# Fitting a nanobody to a bacterial transposase

A phenylalanine sits near the end of a helix, just before a short loop, in our target: a Gammaproteobacteria protein annotated as "transposase and inactivated derivative", or possibly one domain of it.

Target sequence: MDNFKNTDFNALARSQTSIQMKMRLLALAHFQDGKSRTQISQFLKVSRTSVNKWVHVYLTEGLAGLQEKPRTGSTHIY

Starting nanobody: QVQLQESGGGLVQAGGSLRLSCAASGTTDSDYYMGWYRQAPGKQREWVAGIFDDGDAYYADFVKGRFTISRDNAKNTVFLQMNSLKPEDTAVYYCNRESPGKGLGYAPWGKGTQVTVSS

Co-folded model of the target and the binder:
Amino acid sequence: MDNFKNTDFNALARSQTSIQMKMRLLALAHFQDGKSRTQISQFLKVSRTSVNKWVHVYLTEGLAGLQEKPRTGSTHIY
Amino acid sequence: QVQLQESGGGLVQAGGSLRLSCAASGTTDSDYYMGWYRQAPGKQREWVAGIFDDGDAYYADFVKGRFTISRDNAKNTVFLQMNSLKPEDTAVYYCNRESPGKGLGYAPWGKGTQVTVSS
């Protein structure tokens, strides 16, 4: 199944209640539209590292990966 | 099309070092991210490190501090310098990339390069 190219990330983002999830899905929507990681970082005011991580996690783990916080979630708790 | 060729693996004792190389042919798009991944027997492939076209590099938590990713854009080559190797680093190592756009996905995976770390 070609999950990425058939996914409507904008619709998924609109259905989320979590700001974190909305941001991640909007980043993927832009990436699917052909925007560079740098452009997305500028549009959403997030780091390129975050954008790249979300792309990678989605391609390897799908939506479940985006929703799961790392076991060490303390890296961003502060 | 795009071919990824990994090299530089081998057998090394714990605490040793190896330098892996990834040559890409068929494309010179320097705007794309390149990553290293590994797969040990019986495990899922996992991300190890990645580098952007401008040299910014990022690492999985388990390898931070021991490995260094770098690239030579003129030669379309990405490197992984692996120091302080541990037996749990034993795996086949792969490089790959993905592009933005509707056809986003990994390029066809190469054969990888075996890294074996003896205790």

Every structure and binding outcome here is computed, not measured. Residues are numbered sequentially along each chain, without an antibody numbering scheme. Each mutant is made from, and compared with, the best design so far, called the reference.

## The CDR3 loop

The starting nanobody has no convincing pose, so its Glu98 has no known partner. If we introduce E98Q, does predicted binding go down? No, it rises sharply, and this mutant becomes the reference. Gln98 rests against the target's Leu59. A neutral amide is probably easier than a charged carboxylate to bury beside a leucine.

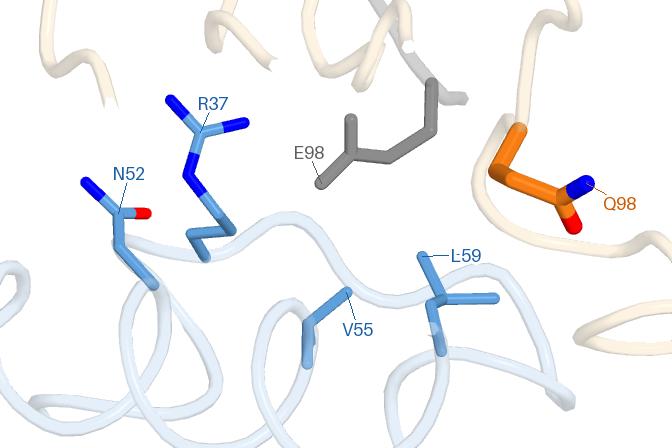
E98Q near the target's Arg37, Asn52, Val55 and Leu59, with the old side chain gray, the new one orange and target residues blue. In every panel, a dashed line is a polar contact in that particular model; the text goes by what most predictions agree on, which may be fewer bonds.

The binder's Pro100 lies against the target's Phe31 and Gly34. Is there any benefit from P100Y? None: it is a large predicted liability, and no reliable pose remains. Proline's compact ring may both fit this spot and hold the loop in shape.

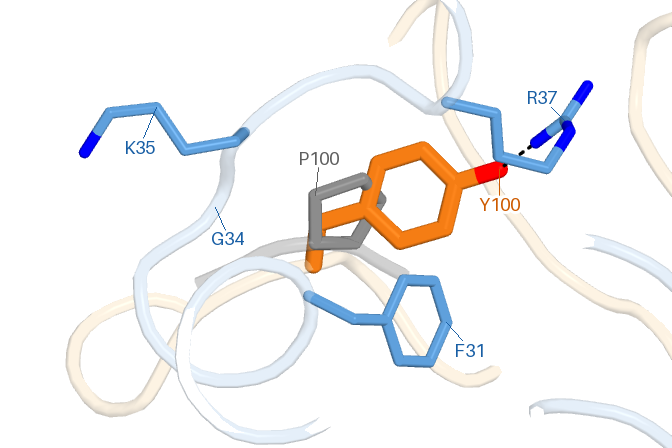
P100Y beside the target's Phe31, Gly34, Lys35 and Arg37.

Next door, the binder's Gly101 forms a backbone-to-backbone hydrogen bond with the target's Phe31. Could G101H weaken the interaction? Yes, the model expects it to, severely, and cannot place the binder confidently. So close an approach may leave no room for a side chain.

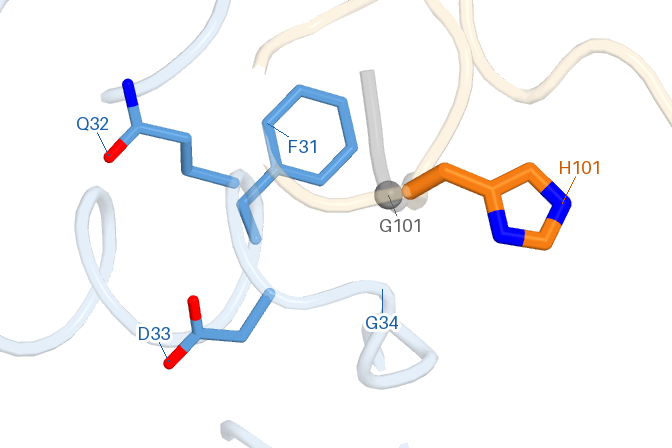
G101H with target residues Phe31 through Gly34.

## Aromatic contacts in CDR2 and CDR3

The binder's Tyr58 hydrogen-bonds to the backbone of the target's Lys53 and leans on its His56. With Y58K, does predicted binding fall? Yes, steeply. Lysine keeps the His56 contact but loses the hydrogen bond, and its positive charge may be unwelcome near Lys53.

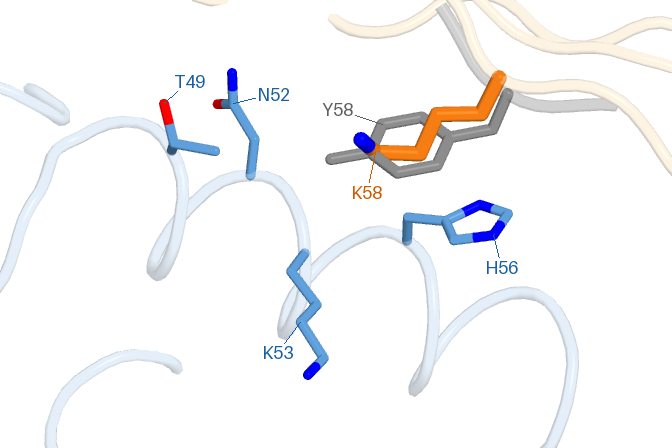
Y58K with the target's Thr49, Asn52, Lys53 and His56.

The binder's Tyr106 rests on the target's Lys5. Does Y106F, which removes only a hydroxyl, help? No, predicted binding is much weaker. Phe106 meets the target's Met1 instead. The binder's Leu104 trades the target's Phe9 and Tyr58 for Phe4, while its Lys102 gains a backbone hydrogen bond with the target's Gln32. The hydroxyl may help keep the loop seated.

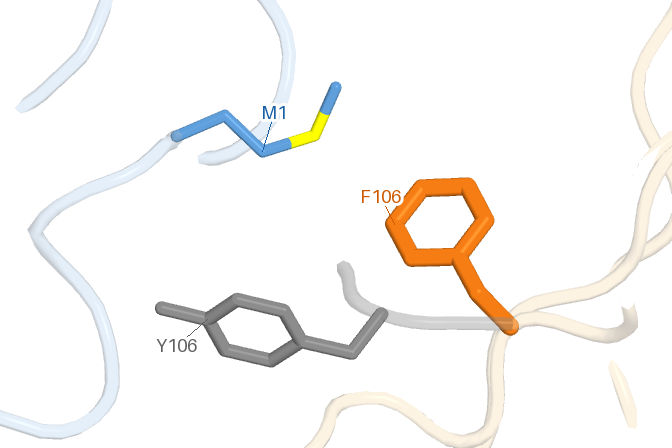
Y106F near the target's Met1, with the old binder laid onto the new pose.

## The backbone contact at Phe31

Back at the binder's Gly101, bonded to the backbone of the target's Phe31, might G101D loosen the complex? Yes, the predicted loss is large, with no dependable pose. Even a short, charged side chain seems hard to accommodate.

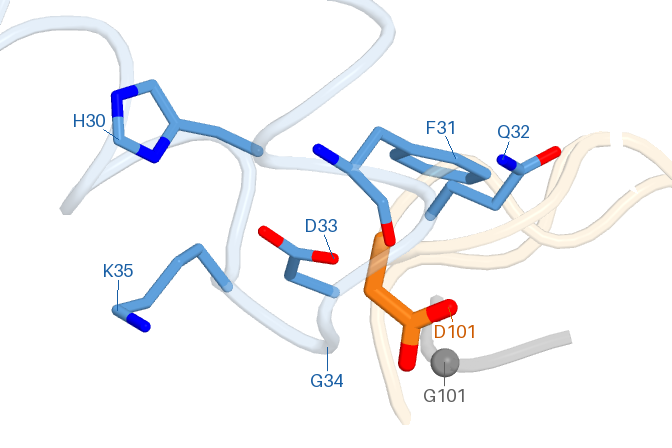
G101D laid onto the earlier pose, with target residues His30 through Lys35.

If that same glycine turns hydrophobic through G101L, does predicted binding drop? Yes, heavily, and the pose is again uncertain. Three different chemistries share this result, suggesting a need for glycine's small size or its unusual backbone freedom.

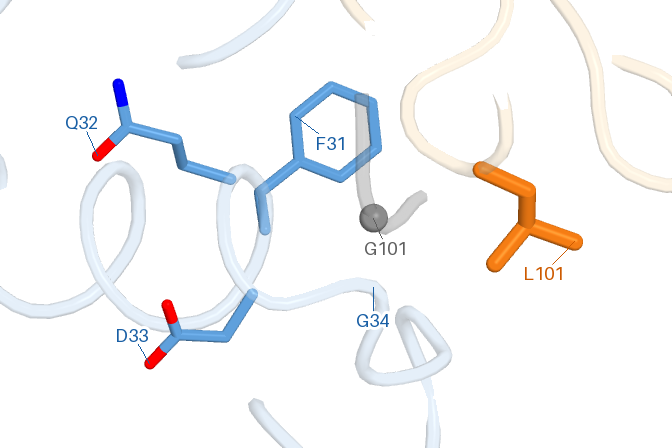
G101L with target residues Phe31 through Gly34.

## Around the target's loop and Arg37

In CDR1, the binder's Asp31 touches the target's Ser36 and holds Arg37 through both a salt bridge and a hydrogen bond to its backbone. Is anything gained from D31R? No, it is a predicted liability. Arg31 only grazes the target's Gly34, Lys35 and Ser36, although the binder's Tyr106 picks up the target's Phe4. Reversing the charge probably turns attraction to Arg37 into repulsion.

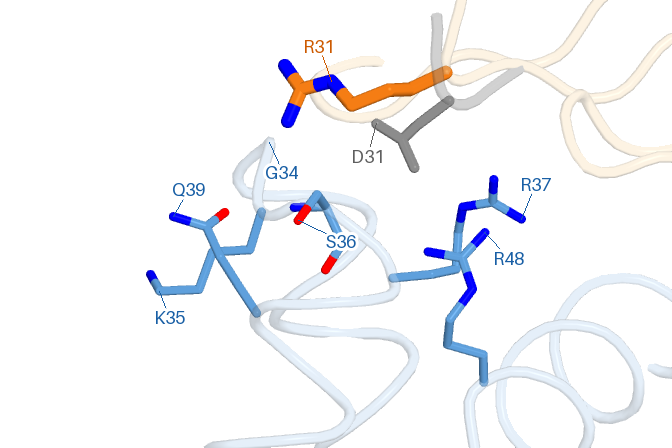
D31R with target residues Gly34 through Arg37, Gln39 and Arg48.

The binder's Ser99 just brushes the target's Phe31. Could S99T weaken the interaction? Unlikely: it is predicted to strengthen it, and this mutant becomes the reference, keeping E98Q. Thr99 still only brushes Phe31, while the binder's Tyr106 gains the target's Phe4. D31R gained that contact too, so contacts alone explain little. Threonine's branched side chain may steady the loop.

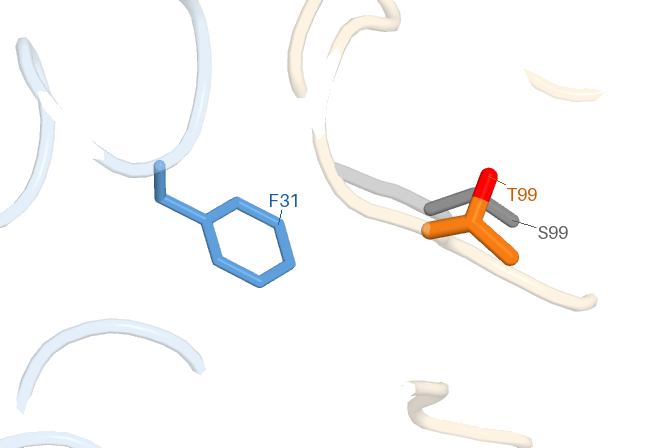
S99T beside the target's Phe31.

The binder's Asp31 still grips the target's Arg37. If we introduce D31S, small and polar but neutral, does predicted binding decline? Yes, greatly. Ser31 has no stable partner. The binder's Tyr32 gains the target's Phe31, but its Phe52, Pro100 and Tyr106 lose the target's Arg37, Lys35 and Phe4, respectively. The salt bridge appears to support contacts well beyond itself.

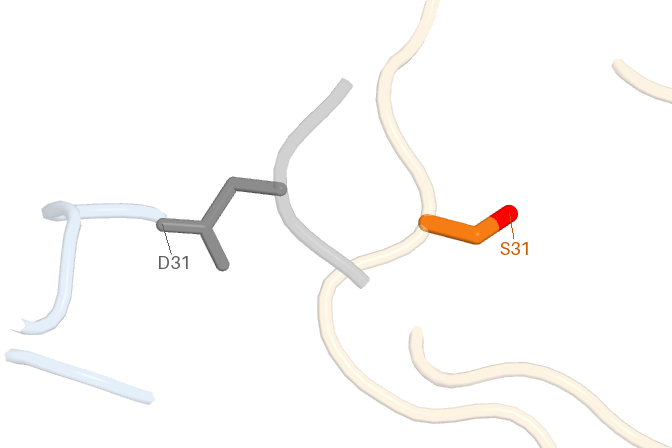
D31S, with the old binder laid onto the new pose and no target residue close enough to draw.

In CDR2, the binder's Phe52 nestles among the target's Arg37, Asn52, Val55 and His56. Any benefit from F52Y? None: the model predicts a large loss and finds no clear pose. This niche may lack room for a hydroxyl, or penalize burying a polar group.

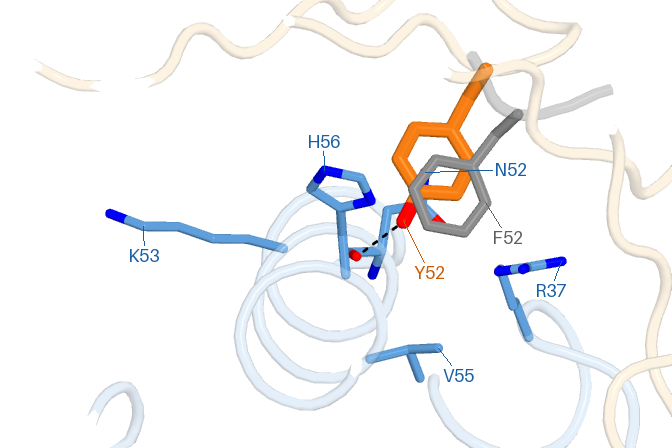
F52Y among the target's Arg37, Asn52, Lys53, Val55 and His56.

Could D31L, swapping the binder's Arg37-bound aspartate for a similarly shaped hydrophobic residue, weaken the interaction? Yes, by a wide predicted margin. Leu31 makes no lasting contact. The binder's Asp54 settles against the target's Arg37 but loses its salt bridge to Arg48, and the binder's Phe52 and Pro100 again release Arg37 and Lys35. Shape seems no substitute for negative charge.

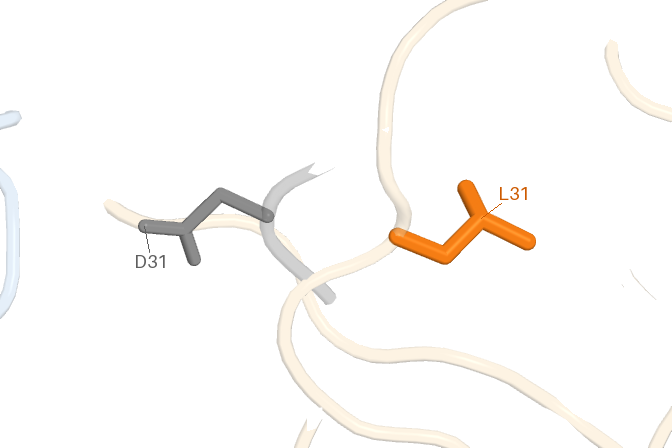
D31L, with the old binder laid onto the new pose and no target residue within drawing range.

The binder's Phe52 counts the target's Arg37 among its four neighbors. With an acid there, F52E, does predicted binding suffer? Yes, badly, and no credible pose emerges. A nearby arginine apparently cannot compensate for losing a nonpolar ring that also covers Val55 and His56.

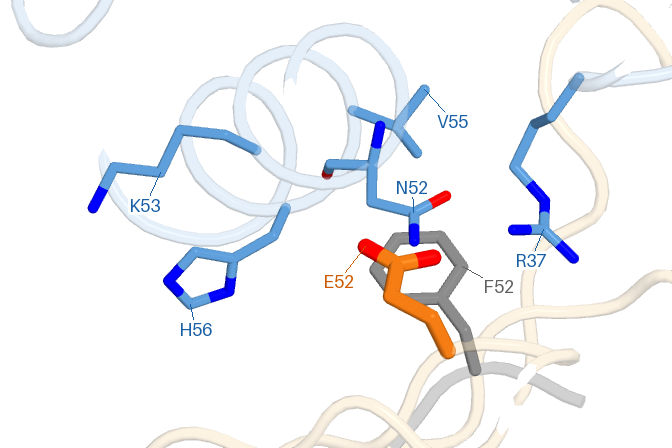
F52E laid onto the earlier pose, with the target's Arg37, Asn52, Lys53, Val55 and His56.

## CDR3 and the hydrophobic patch

The binder's Leu104 fits against the target's Phe9, Leu28, Phe31, Tyr58 and Leu59, and its backbone hydrogen-bonds to Gln32. Does L104H offer an advantage? No, it carries a heavy predicted cost. His104 makes only a hydrogen bond to the Gln32 backbone. A polar ring probably suits this greasy pocket poorly.

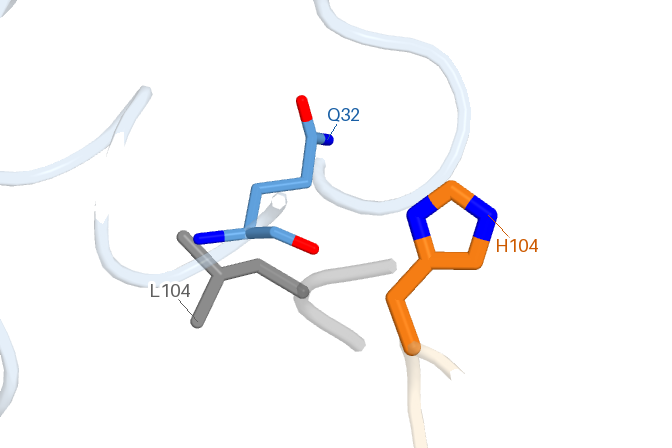
L104H near the target's Gln32, with the old binder laid onto the new pose.

The binder's Lys102 makes only glancing contact with the target's Gln32. Could K102R, which keeps the charge, weaken the interaction? Yes, it is predicted to. Arg102 grazes Gln32 in the same way, so the contacts do not explain the loss.

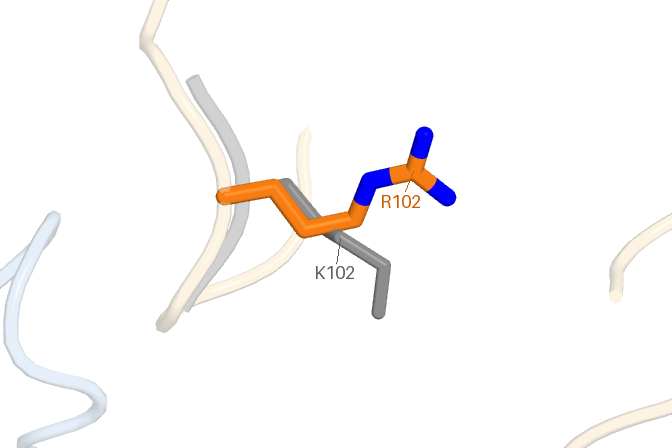
K102R, with no target residue near enough to draw.

In the reference, the binder's Pro100 lies against the target's Phe31, Gly34 and Lys35. If we introduce P100D, does predicted binding go down? Yes, a long way, leaving no trustworthy pose. Any attraction to Lys35 seems insufficient to replace proline's fit and rigidity.

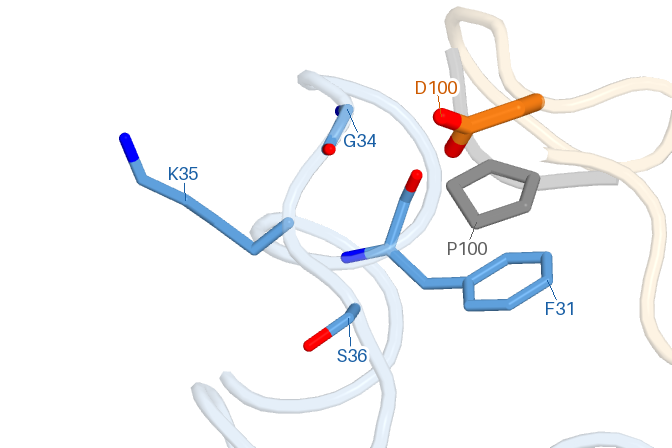
P100D laid onto the earlier pose, with the target's Phe31, Gly34, Lys35 and Ser36.

Is there any gain from P100G, which removes the ring touching those three target residues? None: predicted binding is far weaker. Gly100 merely skims Phe31, and the binder's Leu104 loses the target's Phe9, Leu28 and its hydrogen bond to Gln32. Proline probably helps aim Leu104 into its pocket.

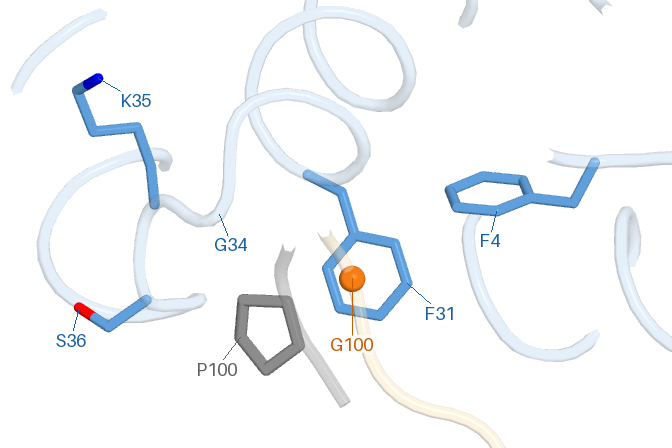
P100G with the target's Phe4, Phe31, Gly34, Lys35 and Ser36.

## The whole interface

The best design is E98Q+S99T. It is predicted to bind far better than the start, although its modelled interface is only moderately confident.

Final nanobody: QVQLQESGGGLVQAGGSLRLSCAASGTTDSDYYMGWYRQAPGKQREWVAGIFDDGDAYYADFVKGRFTISRDNAKNTVFLQMNSLKPEDTAVYYCNRQTPGKGLGYAPWGKGTQVTVSS

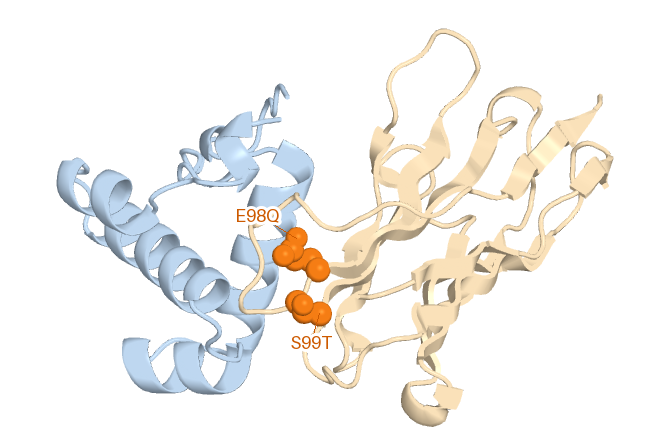
The final complex, with the target pale blue, the binder pale orange and side chains that differ from the start as orange spheres.

On the target's hydrophobic side, the predictions favor the binder's Leu104 in the pocket around Phe9, Leu28 and Phe31, neutral Gln98 beside Leu59, and Tyr106 against Phe4 and Lys5. Within that CDR3 loop they prefer rigid Pro100, side-chain-free Gly101, threonine over serine at 99 and lysine over arginine at 102.

Around the target's Arg37 and His56, they favor an acid at binder position 31, a nonpolar ring at 52 and a hydrogen-bonding tyrosine at 58. The binder's Asp53 and Asp54 add salt bridges to the target's Arg37 and Arg48, its Asp56 bonds to Asn52, and its Tyr33 and Trp47 cover His56, though none of these five binder residues was mutated.

The predictions argue against charge at binder position 98, polar groups at 52 or 104, replacing Pro100 or Gly101, and removing the acid at 31. They also discourage treating phenylalanine and tyrosine as interchangeable: this target appears to want the hydroxyl at 106 and not at 52.